The target is a NIF system FeS cluster assembly NifU C-terminal domain-containing protein from an unclassified Porphyromonas.

Target sequence: MNALSFNTENVSEVLSKRVRPLLLQHGGDLELVEVKGKLIRVRFLGSCSSCPSLNDTMERVVQSIVREAFGDDTLQVALRQGVSEDLLQQAKAILRQRKLQP

Starting minibinder sequence: SIAALSPEMQDLFEEFLNVIEEDGLDDAIAFLDRRFGGDVRRTRMTSMMFMAVLNDVREMMKRNNN

Here is the predicted structure of the unmutated complex.
Amino acid sequence: MNALSFNTENVSEVLSKRVRPLLLQHGGDLELVEVKGKLIRVRFLGSCSSCPSLNDTMERVVQSIVREAFGDDTLQVALRQGVSEDLLQQAKAILRQRKLQP
Amino acid sequence: SIAALSPEMQDLFEEFLNVIEEDGLDDAIAFLDRRFGGDVRRTRMTSMMFMAVLNDVREMMKRNNN
């Protein structure tokens, strides 16, 4: 079988090449959070808060894509809306600057 | 944007961000629910507003980074 080796680097590449373009069509992006055993945690980044059913649909699509890429039907994807560390720190920085500029 | 929030909402937004950092987004939304006494509508509207503000920041970061 010529399936990809299952590891974090190959998961990130599959997400970037095959999943990220689909999320960009819906005004979103993604970040790989962790790979733990058969669980792949992905953080959805974007304005998808008005699209709860889209998150469920994308979770199933992402799960299908990774299962096919690695040849492993036991892989599970958890796609959750989230806030990247960089975004969190930038928002906090803006708030701090406003407190200094009355 | 953050500037559009009232001073009271900016303070709440900061608490929201701190909870995200410590416990994650789901817990931050639960924090709002507790603050609003279980008012589902207000919690939903406020969390949507805060996520929209965060999206504005992300778009600004993309433009600045080219």
């Amino acid at each position: 079988m010529n399936a990809l080796s299952f590891n974090t680097e190959n998961v990130s590449e599959v997400l970037s090449k095959r999943v990220r373009p689909l999320l960009l069509q819906h005004g979103g992006d993604l970040e790989l959070v962790e790979v733990k055993g058969k669980l792949i945690r992905v953080r959805f980044l974007g304005s998808c808060s008005s699209c709860p059913s889209l998150n469920d649909t994308m979770e199933r699509v992402v799960q299908s894509i990774v299962r096919e890429a690695f040849g492993d039907d036991t892989l599970q994807v958890a796609l959750r809306q989230g806030v990247s560390e960089d975004l969190l720190q930038q928002a906090k920085a803006i708030l701090r600057q406003r407190k200094l500029q009355p | 944007s953050i500037a559009a929030l009232s001073p009271e909402m900016q303070d709440l937004f900061e608490e929201f961000l701190n909870v995200i950092e410590e416990d994650g987004l789901d817990d931050a939304i639960a924090f709002l629910d507790r603050r609003f006494g279980g008012d589902v509508r207000r919690t939903r509207m406020t969390s949507m507003m805060f996520m929209a503000v965060l999206n504005d920041v992300r778009e600004m970061m993309k433009r600045n980074n080219n």

All structures and binding changes described here are computational predictions, not laboratory observations.

What happens with I20→Y, in the binder's first helix? Computed binding goes down. Isoleucine rests against the target's V83 and L88, and with tyrosine the model can no longer place the binder with confidence. The ring may be too bulky for this hydrophobic spot, though without a reliable structure that is a guess. The swap is dropped.

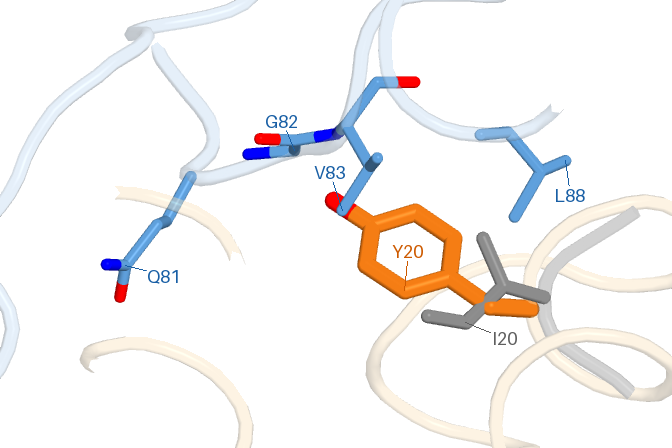
I20→Y, with the variant laid onto the earlier pose near target Q81, G82, V83 and L88; the old side chain is gray, the new one orange and the target's residues blue. Dashes in these pictures mark polar contacts in a single prediction; the text goes by what most predictions agree on, which may be fewer bonds.

How does Q10→V, in the same helix, fare? Computed binding stays about the same. Glutamine touches the target's L95, whereas valine lies against its R98 and K99, and the binder's backbone at I2 and L5 gains hydrogen bonds to that arginine. The new contacts seem to be worth about as much as the old, and the starting sequence remains the best design so far.

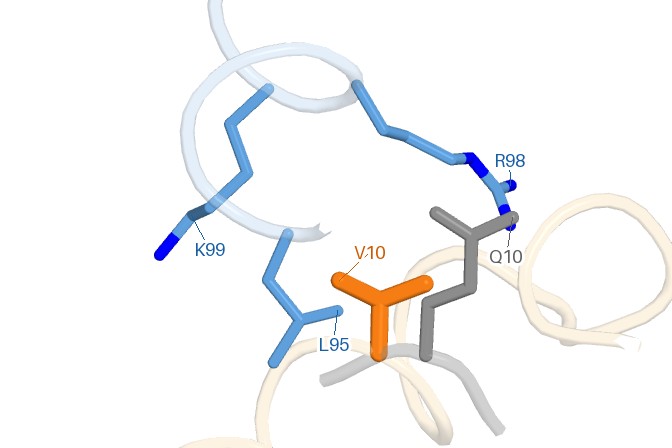
Q10→V beside target L95, R98 and K99.

What does the pair A3→E/N55→I do? This variant is predicted to bind better and becomes the best design so far. In the binder's opening loop, alanine only grazes the target's R98, while glutamate forms a salt bridge with it. In the third helix, N55 hardly reaches the target's S47, but isoleucine settles against L45, G46 and S47. A nonpolar side chain plausibly suits a surface made of leucine and the exposed backbone around a glycine, although this round cannot divide the credit between the swaps.

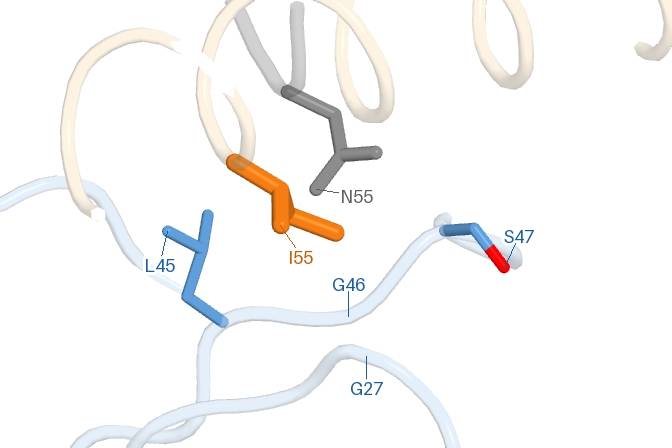
N55→I beside target G27, L45, G46 and S47.

Does N18→D, in the first helix, make a difference? Computed binding is essentially unchanged, and the swap is not kept. A hydrogen bond to the target's K92 becomes a salt bridge. Charge pairs on a protein surface compete with water, which may be why this one offers no clear advantage.

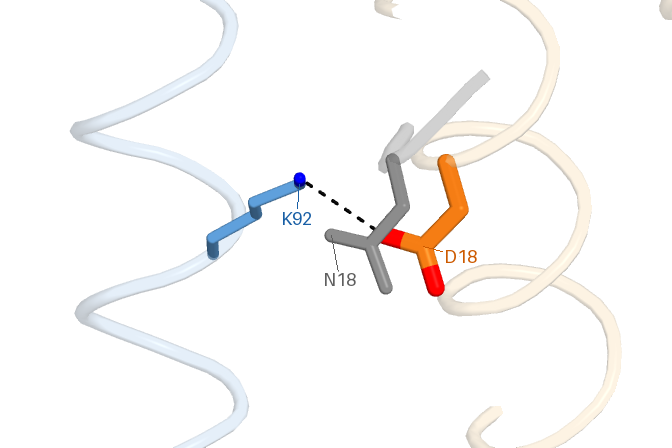
N18→D beside target K92.

What comes of I2→Q/E14→D/K62→D? Computed binding goes down, so all three are discarded. I2, in the opening loop, covers the target's I94 and L95, and glutamine gives that up for a glancing touch on R98. In the first helix, D14 keeps glutamate's contact with target L95 and its salt bridge to K99. In the third, K62 pairs with target D29 while sitting near the like-charged R20, and aspartate engages neither steadily. The lost hydrophobic cover is a plausible cause, but it is not tested alone.

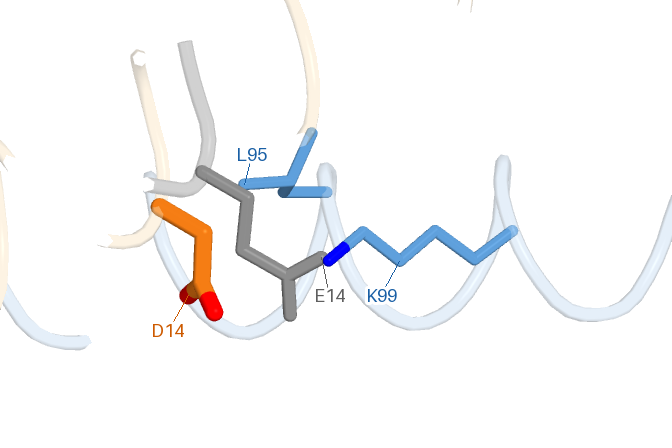
E14→D beside target L95 and K99.

And N18→D/M48→Q/I55→Q? The combination is computed to be unfavorable and is set aside. D18 again pairs with the target's K92, and in the third helix Q48 touches target S50, where methionine only brushes S47 and C48. Q55 trades isoleucine's packing on target L45, G46 and S47 for a hydrogen bond to the backbone of G27. That bond may be poor compensation, since a polar group must shed water to make it.

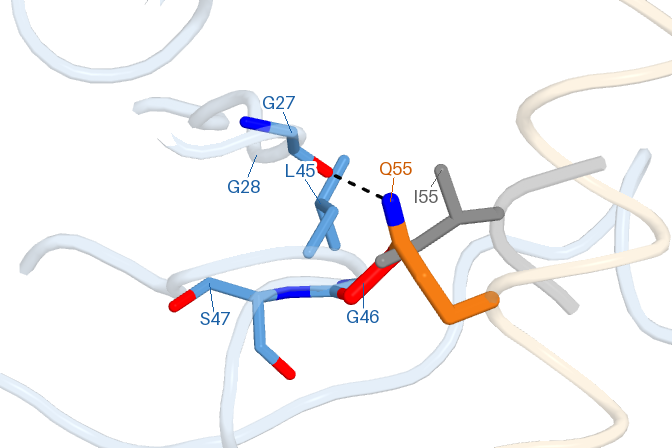
I55→Q beside target G27, G28, L45, G46 and S47.

Where does N18→D/R58→K/K62→E lead? Computed binding goes up, making this the best design so far. D18 forms its salt bridge with the target's K92. In the third helix, K58 keeps arginine's salt bridge to target D29, its contact with L87 and its closeness to R20, but packs against D29 and E31 in place of L45. E62 reverses a charge, so it now pairs with target R20 and sits near the like-charged D29.

Nearby, binder M48 and M51 settle onto target S47 and G46, and I55 shifts from those residues toward G28. Since N18→D makes no clear difference alone, the gain probably comes from the third helix, whose lysine and glutamate now complement the target's D29 and R20.

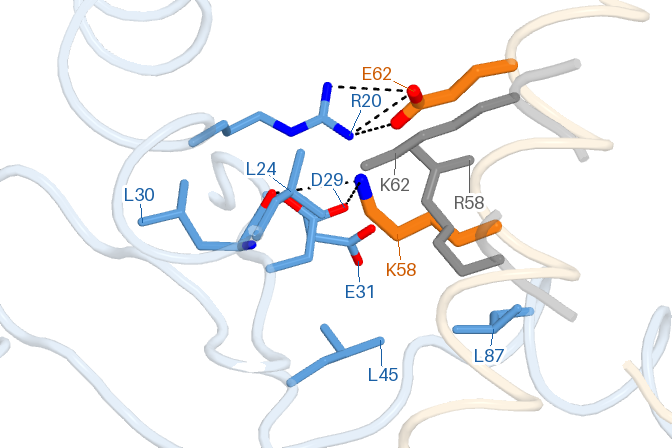
R58→K and K62→E among target R20, L24, D29, L30, E31, L45 and L87.

How about D11→A, in the first helix? The swap is computed to be roughly neutral and is not adopted. It removes a salt bridge to the target's K99, and alanine finds no lasting partner. Binder E14 also pairs with that lysine, which may make D11 dispensable.

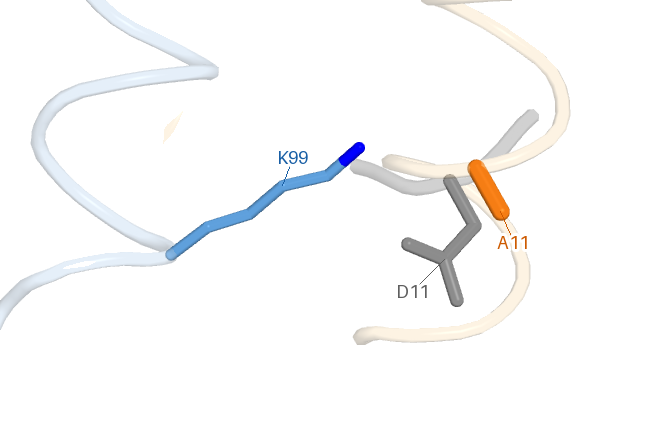
D11→A beside target K99.

What is the effect of E14→D/I55→K? Computed binding goes down sharply, and neither swap is kept. D14 preserves the contacts with the target's L95 and K99. Lysine at 55, however, loses isoleucine's hold on target G28, D29 and L45, and binder M48 and M51 come away from the target too. Position 55 is the likelier culprit: a flexible, charged side chain seems a poor substitute there, even with an aspartate nearby on the target.

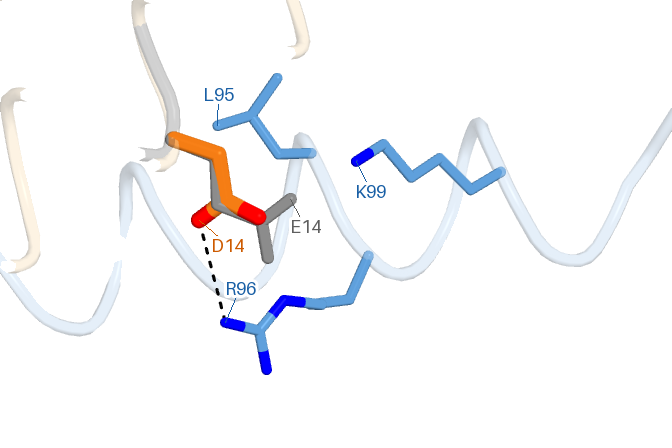
E14→D near target L95, R96 and K99, with the old binder laid onto the new pose.

How does the design respond to Q10→E/V57→I/K58→R? It is predicted to bind worse, so the swaps are dropped. E10 exchanges contact with the target's L95 for a salt bridge to R98, and I57, in the third helix, adds target A91 to valine's contacts with L87, Q90 and I94. R58 hydrogen-bonds to the backbone of target G28 but loses lysine's salt bridge to D29 and its contact with E31. Binder M48 and M51 also lose their contacts, so a disturbed seating of the third helix may outweigh the additions.

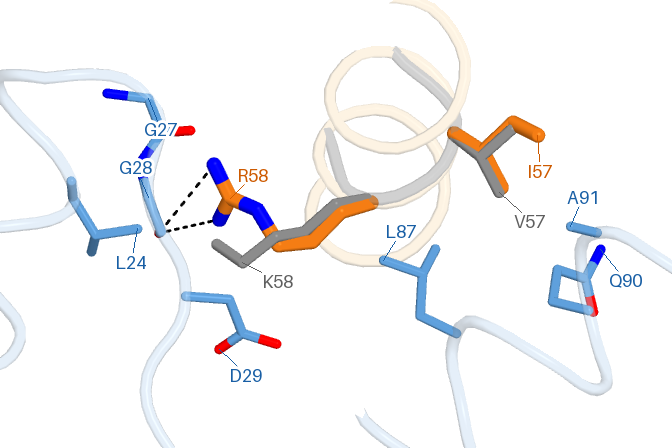
K58→R and V57→I near target L24, G27, G28, D29, L87, Q90 and A91, with the old binder laid onto the new pose.

What about Q10→L/L54→V/M61→R? Computed binding goes down, and the set is left behind. L10 extends from the target's L95 to R98 and K99, while the smaller V54, in the third helix, still touches target L87. Further along, methionine lies across target D86, L87 and Q90, but R61 engages only Q90, with a hydrogen bond. Thinner hydrophobic cover on the target's L87 could explain the result, though no single swap can be blamed.

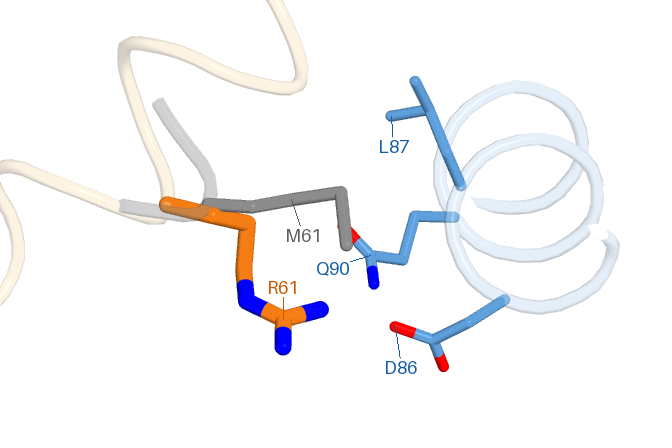
M61→R beside target D86, L87 and Q90.

Does E3→Q/D18→E change anything? Computed binding holds about level, and the best design so far stands. Q3 still leans on the target's R98 without the salt bridge, and E18 no longer holds on to target K92. Neither charge pair appears essential, which hints that the earlier gain from A3→E/N55→I owes more to the isoleucine.

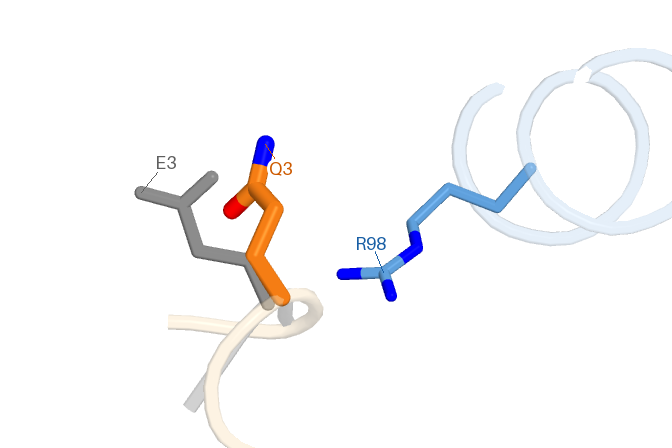
E3→Q beside target R98.

What does K58→R do on its own? It is computed to be unfavorable, so lysine stays. Arginine keeps the salt bridge to the target's D29 and the contact with L87, but no longer packs against D29 and E31, and binder I55 also slips off D29. The charge is the same, so shape probably matters: the slimmer lysine may fit better than arginine's broad, flat tip.

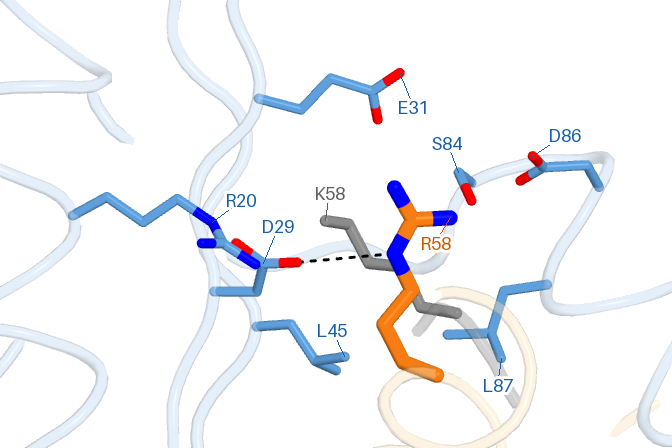
K58→R among target R20, D29, E31, L45, S84, D86 and L87.

What follows from I55→N/E62→K? With both starting residues restored, the design is predicted to bind much worse, and the pair is rejected. N55 only skims the target's S47, abandoning G28, D29 and L45. K62 loses glutamate's salt bridge to target R20 and finds no steady replacement. Binder M48 and M51 detach as well, suggesting that one or both swapped positions help hold this part of the helix in place.

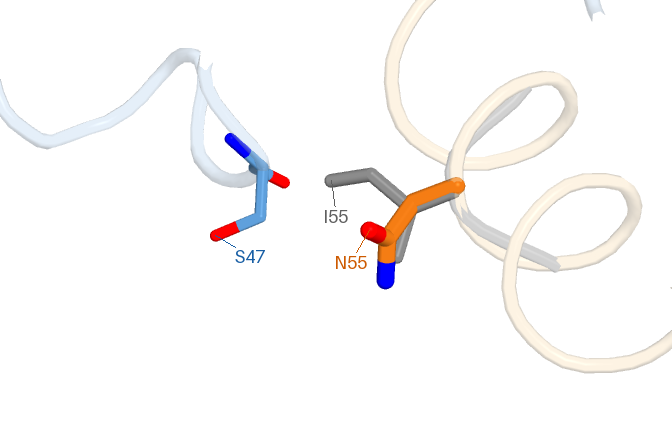
I55→N near target S47, with the old binder laid onto the new pose.

How does M51→I, in the third helix, turn out? Computed binding goes up, and this becomes the best design so far. Methionine touches only the target's G46, whereas isoleucine rests on L45, G46 and S47. Sitting one turn from binder I55, the stiffer, branched side chain probably extends a snug nonpolar patch over the target's L45.

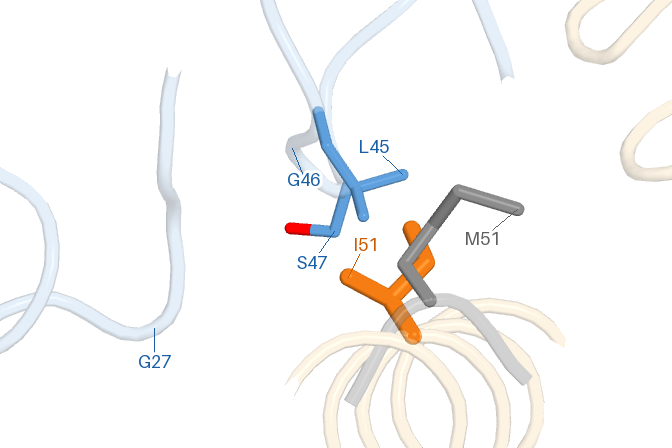
M51→I beside target G27, L45, G46 and S47.

What happens with M48→Q alone? Computed binding hardly moves, and the swap is not kept. Both side chains make only passing contact with the target's S47, so little seems to be at stake. This also points to I55→Q as the likely problem in the earlier set containing both swaps.

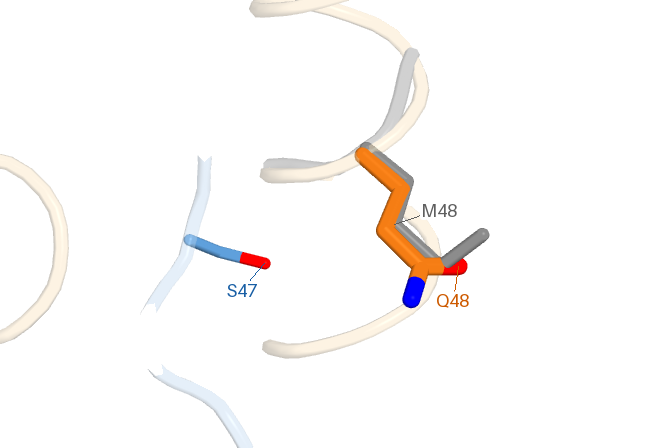
M48→Q beside target S47.

And what of E21→K/I55→Y/K58→P? The variant is predicted to bind far worse, with no reliable bound arrangement, and is discarded. In the first helix, E21 normally touches the target's L88, hydrogen-bonds to Q89 and pairs with K92, despite the nearby E85. Lysine would put like charges together at K92. Tyrosine may crowd the site on target G28, D29 and L45, and proline both removes the partner for D29 and tends to break helices. Any of these could contribute.

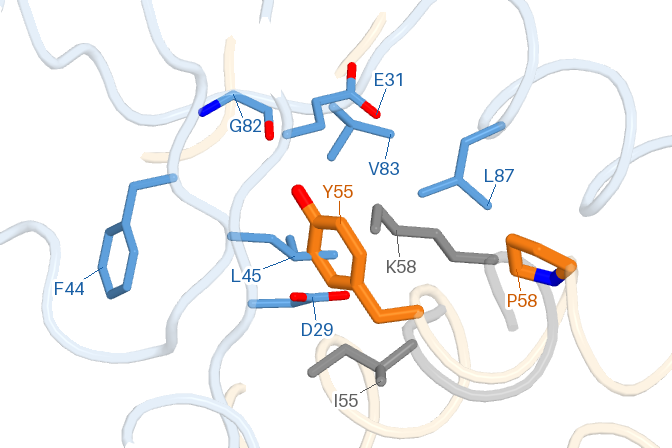
I55→Y and K58→P near target D29, E31, F44, L45, G82, V83 and L87, with the variant laid onto the earlier pose.

Does I29→T, in the binder's second helix, matter? The design is predicted to bind about as well as before, and isoleucine stays. It only grazes the target's S47 and S49, so threonine's lack of a steady contact probably costs little.

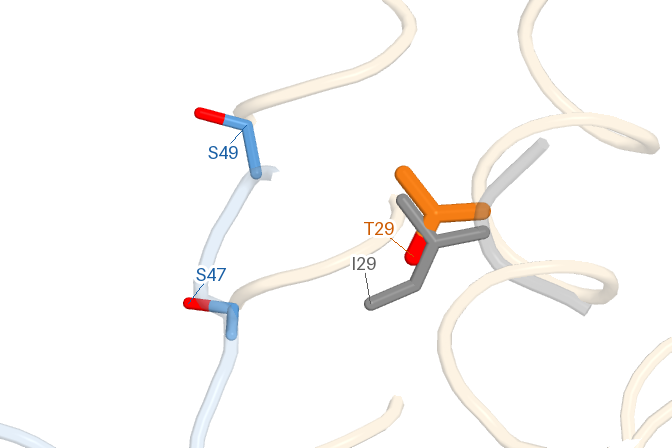
I29→T beside target S47 and S49.

What does M45→E do in the binder's third helix? Computed binding is about the same, and the swap is not adopted. Neither residue makes sustained contact with the target, which likely explains the indifference.

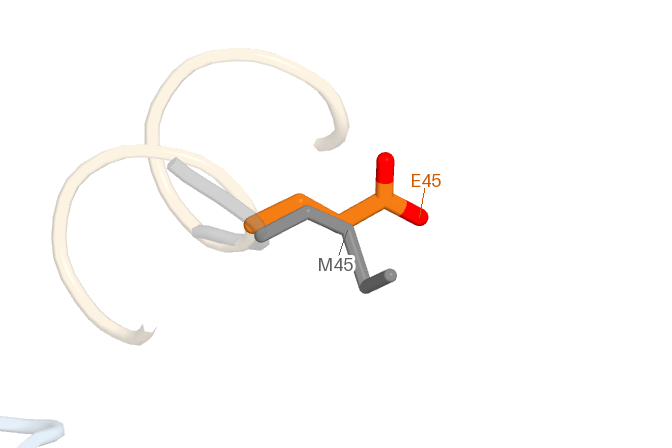
M45→E, with no target residue close enough to be drawn.

The best design overall carries A3→E/N18→D/M51→I/N55→I/R58→K/K62→E. It has a confidently modelled interface and is predicted to bind far better than the starting design.

Final sequence: SIEALSPEMQDLFEEFLDVIEEDGLDDAIAFLDRRFGGDVRRTRMTSMMFIAVLIDVKEMMERNNN

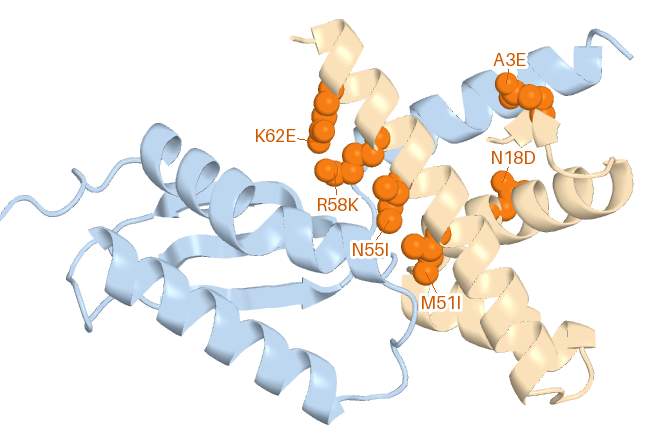
The final complex, with the target pale blue, the binder pale orange and the side chains that differ from the start shown as orange spheres.

For this target, the predictions favor nonpolar cover in two places. One is the surface around the target's G28, L45 and G46, best served here by isoleucines at binder positions 51 and 55. The other runs from target V83 along the helix bearing L87, L88, I94 and L95, and is covered by binder I2, F13, L17, I20, L54, V57 and M61. Support for most of that second group comes from modelled contacts, since only position 20 is tested alone.

Among charges, the predictions favor lysine over arginine at binder position 58, facing the target's D29 and E31, and probably glutamate at 62, facing its R20. Salt bridges from binder positions 3, 11 and 18 appear optional, and positions 29, 45 and 48 tolerate the polar swaps tried. The changes to avoid are tyrosine at 20, proline in the third helix and polar or bulky replacements at 55, although the last two are only seen alongside other swaps.